Reshaping an antibody Fv against PurS

The starting design was an antibody Fv, a paired heavy and light variable domain, for which the model found no convincing placement on the target. That target was PurS, a subunit of phosphoribosylformylglycinamidine synthase. All structures and outcomes here were computational predictions, and nothing was measured in an assay.

Target sequence: MGRGTVCVYLKEGMHDPEGEKIKEALCLLGFNNITKVRVGKLYQIELEEATSNAITAACEALLVNPVIERYEILEIEE

Starting design: VH: EVKLHQSGAELVNPGASVKISCKAPGYFFIRYTIEWVKQRPGHGLEWIGEIKIKKGKTNYNEKFKDKATFTADTSSNTAYMQLSSLTSDDSAVYYCAKSYQYYWGQGTTVTVSS VL: DIELTQSPSSMYASLGERVTITCKASQDIDNDLNWFQQKPGKSPKTLIYHADILEDGVPSRFSGSGSGQDYSLIISSLEFEDMGIYYCLQDYSIPLTFGGGTKLELK

Predicted complex (target, then binder):
């Protein structure tokens, strides 16, 4: 069993409404020195044959919206 | 975007050792694989080897297994390559890079004096 | 060890010209092929990974194609800043190996 670890981020310049909502909530809780929050996803994918091609294929097929997001493959454990 | 910062140029005597550093962003350093690459005029790019930071697992190109040693310090998010028993053939620019989508350091020039 | 043969080793091309650089592997490398650009005095910059995926921030005039043993880097319309040396790299198996490079010069 292998594992791939991928981070998915909004592209630079893309509006992050979840991050803004979280920043606003933290400010209401007293964290007034927070100026920005950006939210992303981390996927850990377990599969029988962990290869760069398999992980990239999953990212391109579903996990990453290429219009608004980019991804970074962090680790592939075969 | 991942930025790798390498240590500065080295002028060293034959037979000496040098240790090149490669500092990475701390967010995911523990998960990175750091590749080390040599470039000399007329030799193109040569893969020296790699270190998988999490467990410290190393893979060396057979050509460099007695020349290069990889280490890492997770508290400083820094990978290291030590080159030993330096000769004129070791004069080159050395790069580190993060694997899979290959974000490169700026390079470290090593010059072995006569 | 997997050998990568780049062609041509050097070339001249005009602005606006379509440029194709090839990289042939000594065995099937299952699209584990990457393309880099290196300008004089600079570190390599990743253009393409996994044979045909454009790195974020790289101009869309660059593309990669190929499979199995035969891969290509394509510049659809050459620009001044594209001068430099282009390398392919396979990361299918260790030791990782580079192509010999292709020097691209403007006419």
């Amino acid at each position: 069993m292998g594992r791939g670890t991928v981070c998915v981020y909004l592209k630079e310049g893309m509006h992050d409404p979840e991050g803004e909502k979280i920043k606003e909530a933290l400010c209401l809780l007293g964290f007034n020195n927070i100026t920005k929050v950006r939210v992303g996803k981390l996927y850990q994918i377990e599969l029988e044959e962990a290869t760069s091609n398999a992980i990239t294929a999953a990212c391109e097929a579903l996990l990453v919206n290429p219009v608004i997001e980019r991804y970074e493959i962090l680790e592939i454990e075969e | 975007e991942v930025k790798l910062h390498q240590s500065g140029a080295e002028l060293v005597n034959p037979g000496a050792s040098v240790k090149i550093s490669c500092k990475a962003p701390g967010y995911f350093f523990i998960r990175y694989t750091i590749e080390w690459v040599k470039q000399r005029p007329g030799h193109g790019l040569e893969w020296i080897g790699e270190i998988k930071i999490k467990k410290g697992k190393t893979n060396y190109n057979e050509k460099f297994k007695d020349k290069a040693t990889f280490t890492a310090d997770t508290s400083s998010n820094t990978a290291y390559m030590q080159l030993s028993s330096l000769t004129s053939d070791d004069s080159a620019v050395y790069y580190c890079a993060k694997s899979y989508q290959y974000y490169w350091g700026q390079g470290t020039t090593v010059t072995v004096s006569s | 060890d997997i050998e990568l043969t780049q062609s041509p080793s050097s070339m001249y091309a005009s602005l606006g010209e379509r440029v194709t650089i090839t990289c042939k592997a000594s065995q099937d490398i299952d699209n584990d092929l990457n393309w880099f650009q290196q300008k004089p005095g600079k570190s390599p910059k990743t253009l393409i990974y996994h044979a045909d995926i454009l790195e974020d921030g790289v101009p869309s005039r660059f593309s990669g194609s190929g499979s199995g043993q035969d891969y290509s880097l394509i510049i659809s319309s050459l620009e001044f800043e594209d001068m430099g040396i282009y390398y392919c790299l396979q990361d299918y198996s260790i030791p990782l190996t580079f192509g010999g490079g292709t020097k691209l010069e403007l006419k």

Binder residues carry the prefix H: or L: for heavy or light chain, and target residues have none. Numbering runs sequentially along each chain and follows no antibody scheme. In each round, a script made substitutions in the running best, initially the starting design.

Round 1 changed G to A at position H:26 and R to L at position H:31, both in CDR-H1, where no contacts could yet be assigned. The modelled interface improved, and this became the running best. H:L31 lay against L74 and E75 on a target strand, while H:A26 made no lasting contact. A nonpolar side chain plausibly suited L74, though the two substitutions were not separated.

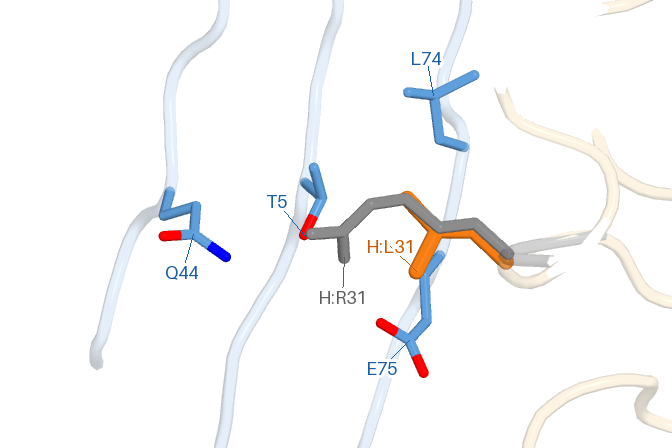
R to L at position H:31 near T5, Q44, L74 and E75, with the old side chain gray, the new one orange and target residues blue. In every panel, a dashed line is a polar contact in that particular model; a bond that most other predictions lack is treated as absent in the text.

Round 2 changed K to W at position H:98 and Y to N at position H:103 in CDR-H3, D to Y at position L:30 in CDR-L1, and H to T at position L:50 in CDR-L2. H:K98 had formed a salt bridge with E72 and a hydrogen bond to the I73 backbone, and H:Y103 had grazed E72. On a target helix, L:D30 had hydrogen-bonded to N53, and L:H50 to S52 and T56. Predicted affinity was far lower, and the variant was dropped. It had no reliable placement, perhaps because both chains gave up polar anchors at once.

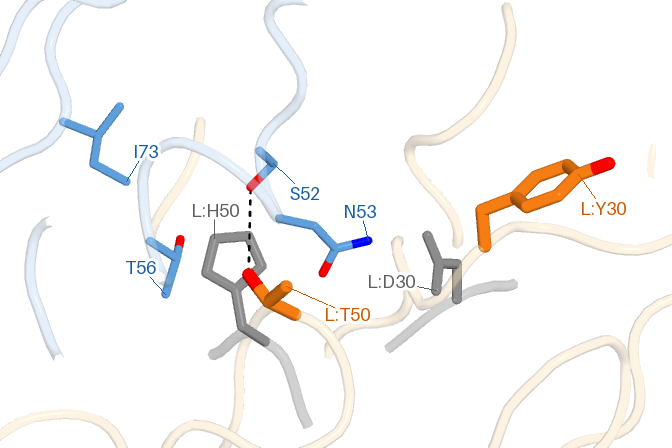
H to T at position L:50 and D to Y at position L:30, with S52, N53, T56 and I73.

Round 3 changed Y to W at position H:32, K to W at position H:54 in CDR-H2, Y to R at position H:100 and Y to F at position H:103. H:Y32 had hydrogen-bonded to E72, H:K54 had paired with E75, H:Y100 had rested against I73, E75 and I76, and H:Y103 had brushed E72. The modelled interface improved greatly, giving a new running best.

The binder shifted on the target. H:W32 hydrogen-bonded to Y9 and H:R100 to T56, while H:W54 covered L74 and E75 and H:F103 met R70. H:F28 left C7, L42 and L74 for Y9 and R38, and H:Y27 also reached R38. The gain probably reflected this whole rearrangement, which set aromatic rings against arginines and exposed nonpolar surface.

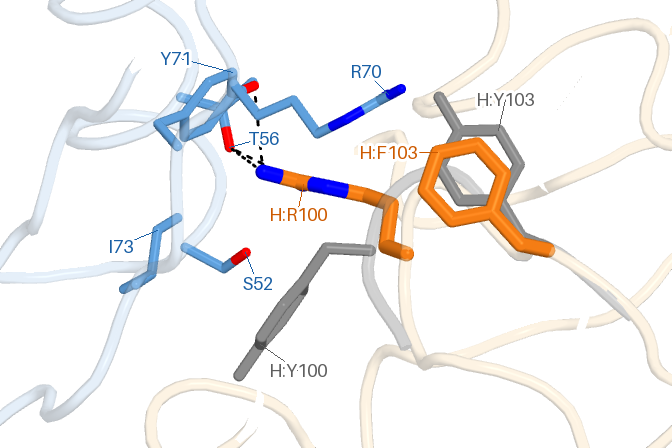
Y to R at position H:100 and Y to F at position H:103, with S52, T56, R70, Y71 and I73, the old binder laid onto the new pose.

Round 4 changed L to F at position H:31 and K to F at position H:98. The leucine had nestled among C7, Y9, E72 and L74, and the lysine had paired with E72. The pair was predicted to be very harmful and was discarded. H:F31 kept only C7 and L74, and H:F98 had no stable partner. H:S99 picked up a hydrogen bond to E72, probably a poor replacement for a complementary charge.

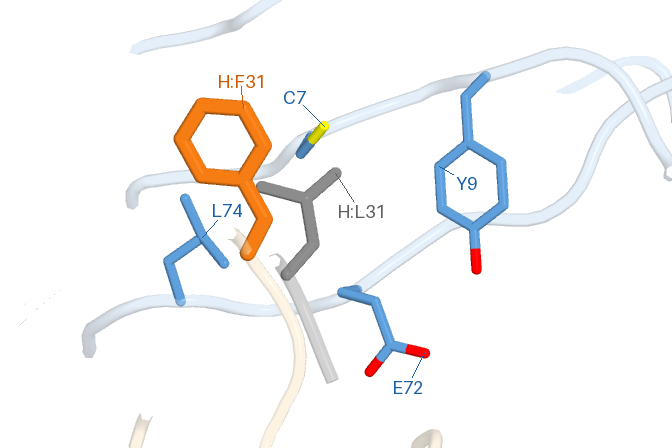
L to F at position H:31, with C7, Y9, E72 and L74.

Round 5 changed Y to R at position H:27, which had leaned on R38, and D to S at position L:56, which had formed a salt bridge with K11. The variant was expected to be a much weaker binder and was set aside. H:R27 touched E12 but brought positive charge close to K36 and R38, and L:S56 only grazed K11. Repulsion and the lost salt bridge could both have contributed.

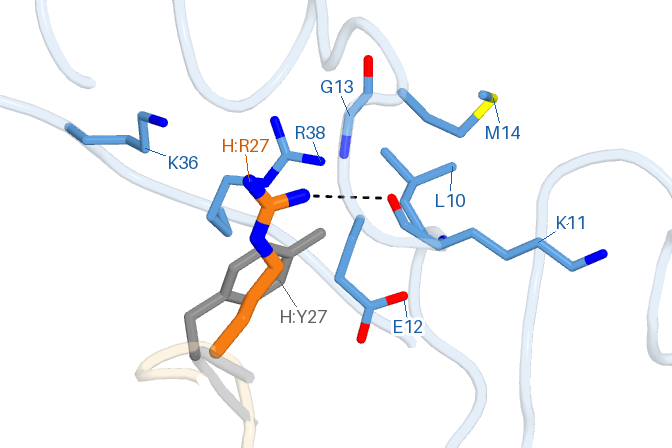
Y to R at position H:27, with L10, K11, E12, G13, M14, K36 and R38.

Round 6 changed Y to F at position H:27, F to W at position H:28 and D to N at position L:52. H:Y27 had contacted R38, H:F28 had touched Y9 and R38, and L:D52 had no regular partner. Predicted affinity was higher, and all three were carried forward. H:F27 lay against K36 and R38, its backbone hydrogen-bonded to E12. H:W28 added V39 and G40 to its predecessor's contacts, while L:N52 remained unengaged. Broader coverage of this target loop was the likeliest explanation.

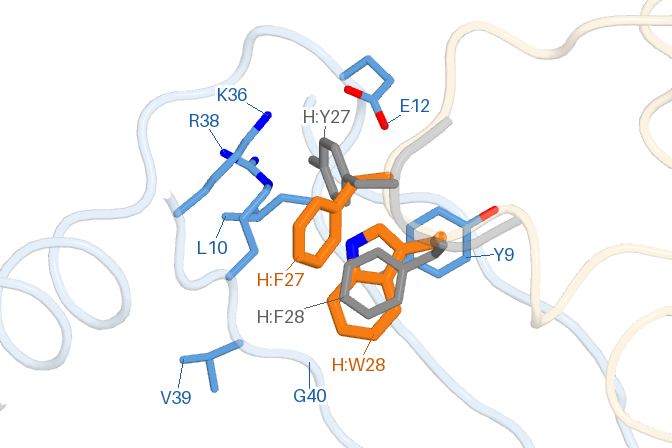
F to W at position H:28 and Y to F at position H:27, with Y9, L10, E12, K36, R38, V39 and G40.

Round 7 changed K to R at position H:98, the partner of E72, and D to V at position L:32, which had hydrogen-bonded to S52. The modelled interface deteriorated, so the running best stood. H:R98 kept the salt bridge and bonded to the Y71 backbone, but came near the positive R70. L:V32 hardly reached S52. Valine's side chain cannot hydrogen-bond, so the cost may have arisen in either chain.

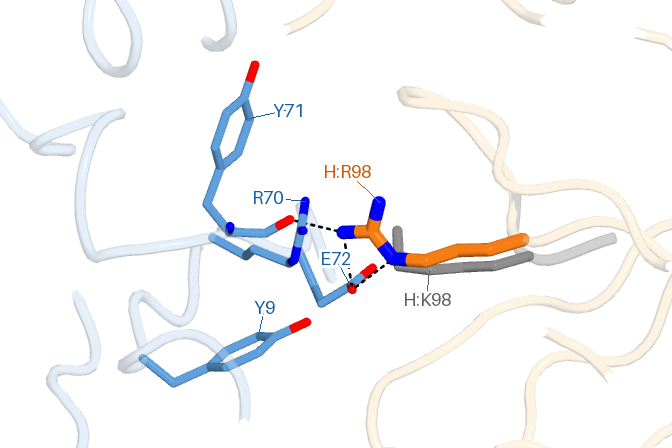
K to R at position H:98, with Y9, R70, Y71 and E72.

Round 8 changed A to R at position H:26, F to E at position H:27, K to R at position H:98 and D to N at position L:30. H:A26 had skimmed E12, H:F27 had engaged E12, K36 and R38, H:K98 had paired with E72, and L:D30 had hydrogen-bonded to N53. Together these were expected to hurt badly, and none was kept. H:E27 formed salt bridges with K36 and R38, and H:R98 held E72 while bonding to Y9 and the Y71 backbone. H:R26 found no partner, and L:N30 nearly lost N53. The new charge pairs may not have repaid the loss of a ring and of the N53 bond.

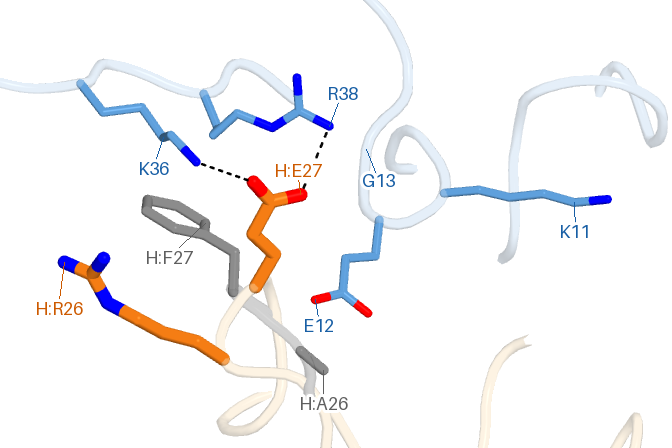
F to E at position H:27 and A to R at position H:26, with K11, E12, G13, K36 and R38.

Round 9 changed F to L at position H:27, K to D at position H:98, D to N at position L:32 and I to W at position L:53. The old residues had met, respectively, the E12, K36 and R38 cluster, E72, S52 and E60. Predicted affinity was much lower, and the running best was retained. H:L27 preserved the phenylalanine's contacts, L:N32 switched to N53, and L:W53 spanned T56 and E60. H:R100 traded T56 for a salt bridge with E60. The clearest liability was H:D98, which placed a negative charge beside E72.

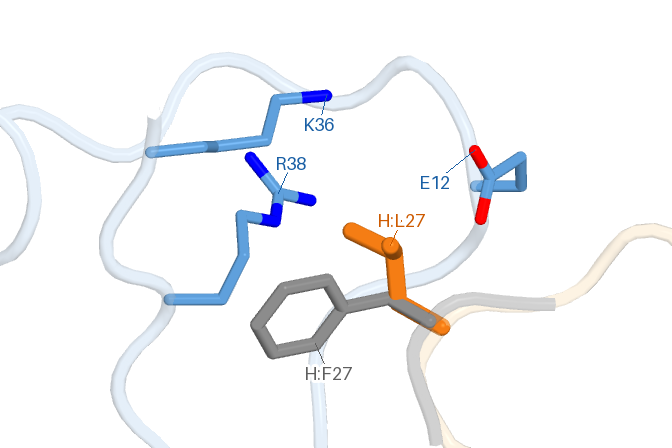
F to L at position H:27, with E12, K36 and R38.

Round 10 changed L to R at position H:31, in the patch of C7, Y9, E72 and L74, and K to Y at position H:98, opposite E72. This was predicted to be severely harmful and was rejected. The model could no longer settle on a placement, possibly because a charge had entered a largely nonpolar patch just as the salt bridge disappeared.

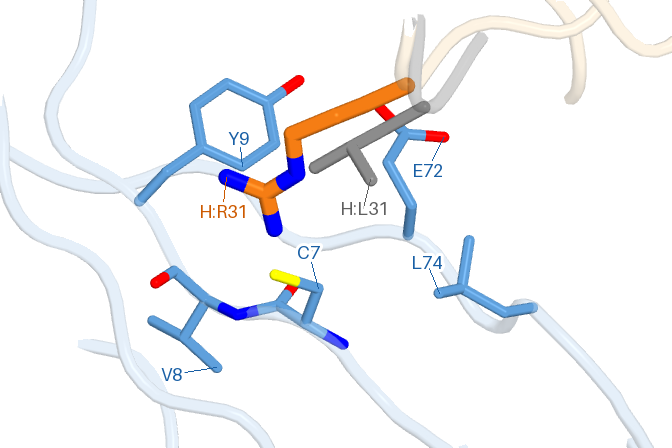
L to R at position H:31, with C7, V8, Y9, E72 and L74, the variant laid onto the earlier design's pose.

Round 11 changed Q to W at position H:101, Y to R at framework position L:49 and I to H at position L:53. H:Q101 had lightly touched R70 and Y71, L:Y49 had hydrogen-bonded to E60, and L:I53 had rested on E60. The design was expected to be a weaker binder and went no further. L:R49 formed a salt bridge with E60, and L:H53 stayed against it. H:W101 made no consistent contact, and H:F103 lost R70, which paired with H:E1 instead. Disturbing CDR-H3 may have outweighed the added salt bridges.

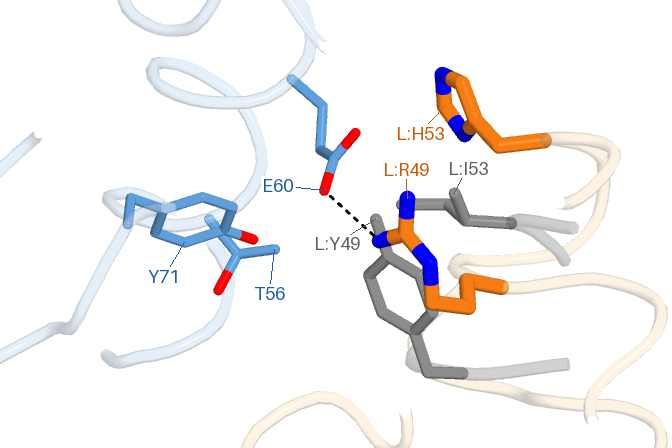
Y to R at position L:49 and I to H at position L:53, with T56, E60 and Y71.

Round 12 changed F to T at position H:27, beside E12, K36 and R38, and Q to M at position H:101, at the fringe of R70 and Y71. The modelled interface deteriorated sharply, and neither was adopted. H:M101 settled against Y71. H:T27 added a hydrogen bond to E12 and kept R38 but lost K36, while H:W28 lost G40. Threonine was probably too small to cover the loop.

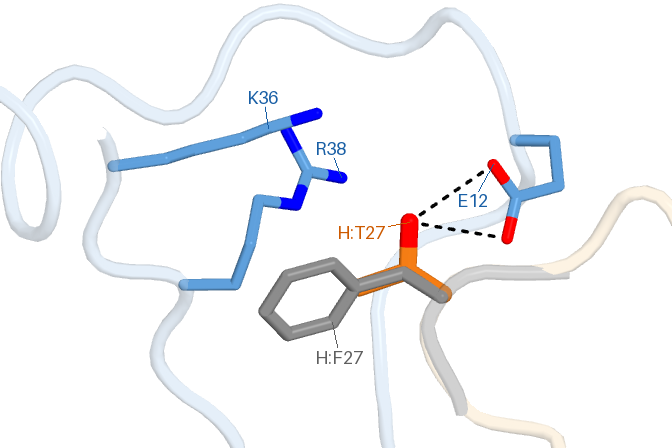
F to T at position H:27, with E12, K36 and R38.

Round 13 changed F to Y at position H:27, F to I at position H:103 and Y to R at position L:49. H:F27 had engaged E12, K36 and R38, H:F103 had lain against R70, and L:Y49 had bonded to E60. The combination was expected to hurt greatly, leaving the running best unchanged. H:Y27 kept K36 and R38 without the backbone bond to E12, and L:R49 again paired with E60. H:I103 scarcely reached R70, and L:D56 lost its salt bridge with K11. Those last two losses were plausible causes, since position H:27 remained aromatic.

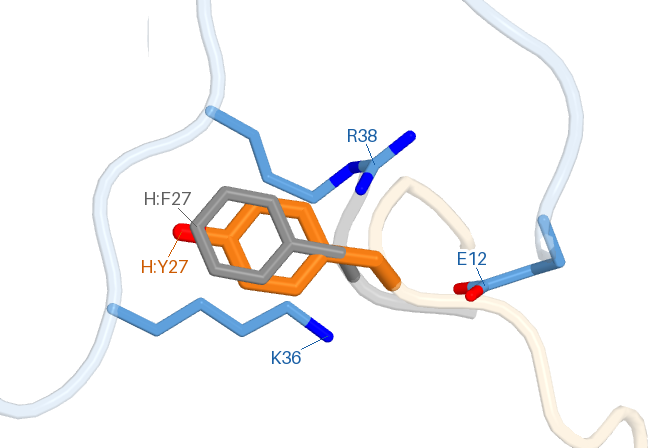
F to Y at position H:27, with E12, K36 and R38.

Round 14 changed N to I at position L:31, which had grazed N53, and D to N at position L:56, the partner of K11. Predicted affinity was lower, and the variant was abandoned. L:I31 sat more fully against N53, but L:D32 lost its bond to S52 and L:N56 only brushed K11. As in round 5, neutralizing L:56 accompanied a decline, suggesting that its charge mattered.

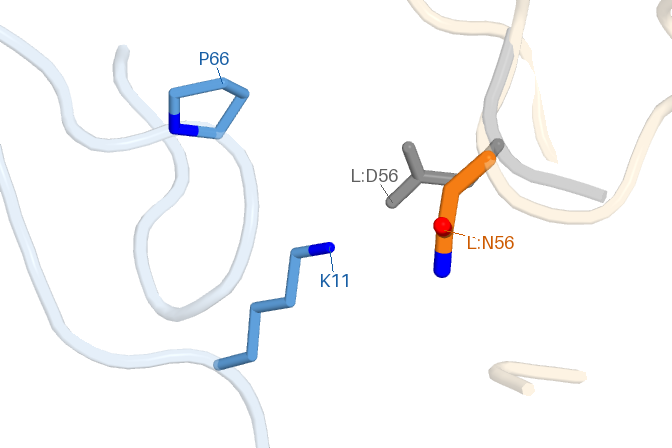
D to N at position L:56, with K11 and P66.

Round 15 changed L to H at position H:31, amid C7, Y9, E72 and L74, and N to H at position L:31, at the edge of N53. The substitutions were predicted to be harmful and were not kept. L:H31 gained closer contact with N53, but H:H31 retained only C7 and L74, as phenylalanine had. A flat ring seemed to fit this patch less well than branched leucine.

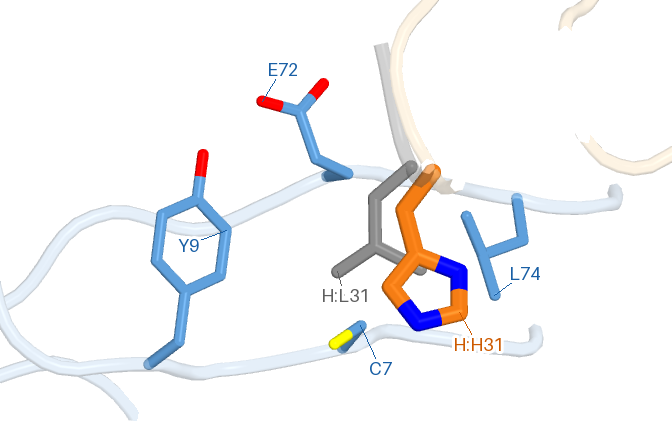
L to H at position H:31, with C7, Y9, E72 and L74.

Round 16 changed F to W at position H:27, which had engaged E12, K36 and R38, and N to Y at position L:31, which had skimmed N53. The result was expected to be a stronger binder and became the running best. H:W27 covered K36 and R38 without the backbone bond to E12, L:Y31 rested against N53, and H:R100 gained a hydrogen bond to Y71. L:D30 let go of N53, and L:Y49 lost its bond to E60. The larger rings may have more than compensated, though neither was tested alone.

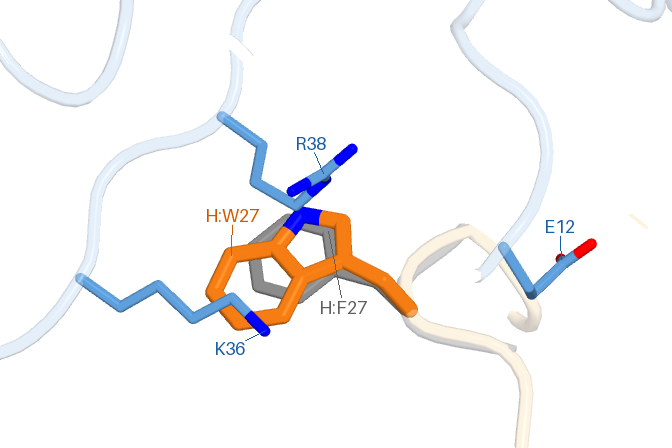
F to W at position H:27, with E12, K36 and R38.

The round 16 design was the best overall, with a confidently modelled interface and far higher predicted affinity than the start.

Final design: VH: EVKLHQSGAELVNPGASVKISCKAPAWWFILWTIEWVKQRPGHGLEWIGEIKIWKGKTNYNEKFKDKATFTADTSSNTAYMQLSSLTSDDSAVYYCAKSRQYFWGQGTTVTVSS VL: DIELTQSPSSMYASLGERVTITCKASQDIDYDLNWFQQKPGKSPKTLIYHANILEDGVPSRFSGSGSGQDYSLIISSLEFEDMGIYYCLQDYSIPLTFGGGTKLELK

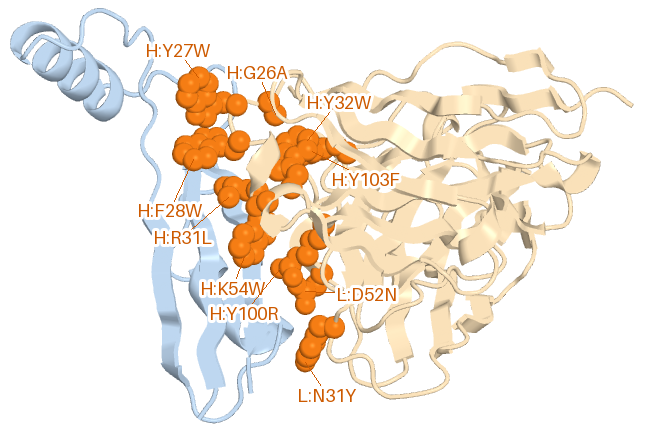
The whole final complex, with the target pale blue, the binder pale orange and side chains that differ from the start as orange spheres.

Because substitutions always came in groups, preferences at single positions remained inferences. The predictions favored large aromatics at H:27 and H:28, over K36, R38, V39, G40 and Y9. On the target's strands, they favored leucine at H:31 against C7, Y9 and L74, tryptophans at H:32 and H:54 meeting Y9 and L74, and phenylalanine at H:103 against R70. Complementary charges framed these contacts: H:K98 with E72, H:K55 with E75 and L:D56 with K11. At the helix, the favored design offered hydrogen bonds from H:R100 to T56, L:D32 to S52 and L:H50 to N53, with L:Y31 against N53 and L:I53 against E60.

The predictions disfavored every variant that replaced H:K98, even with arginine, as well as those with a non-aromatic residue at H:27, a ring or charge in place of H:L31, or a neutral residue at L:56. They argued against placing like charges near E72, K36 or R38, and added salt bridges did not rescue designs that gave up established contacts elsewhere.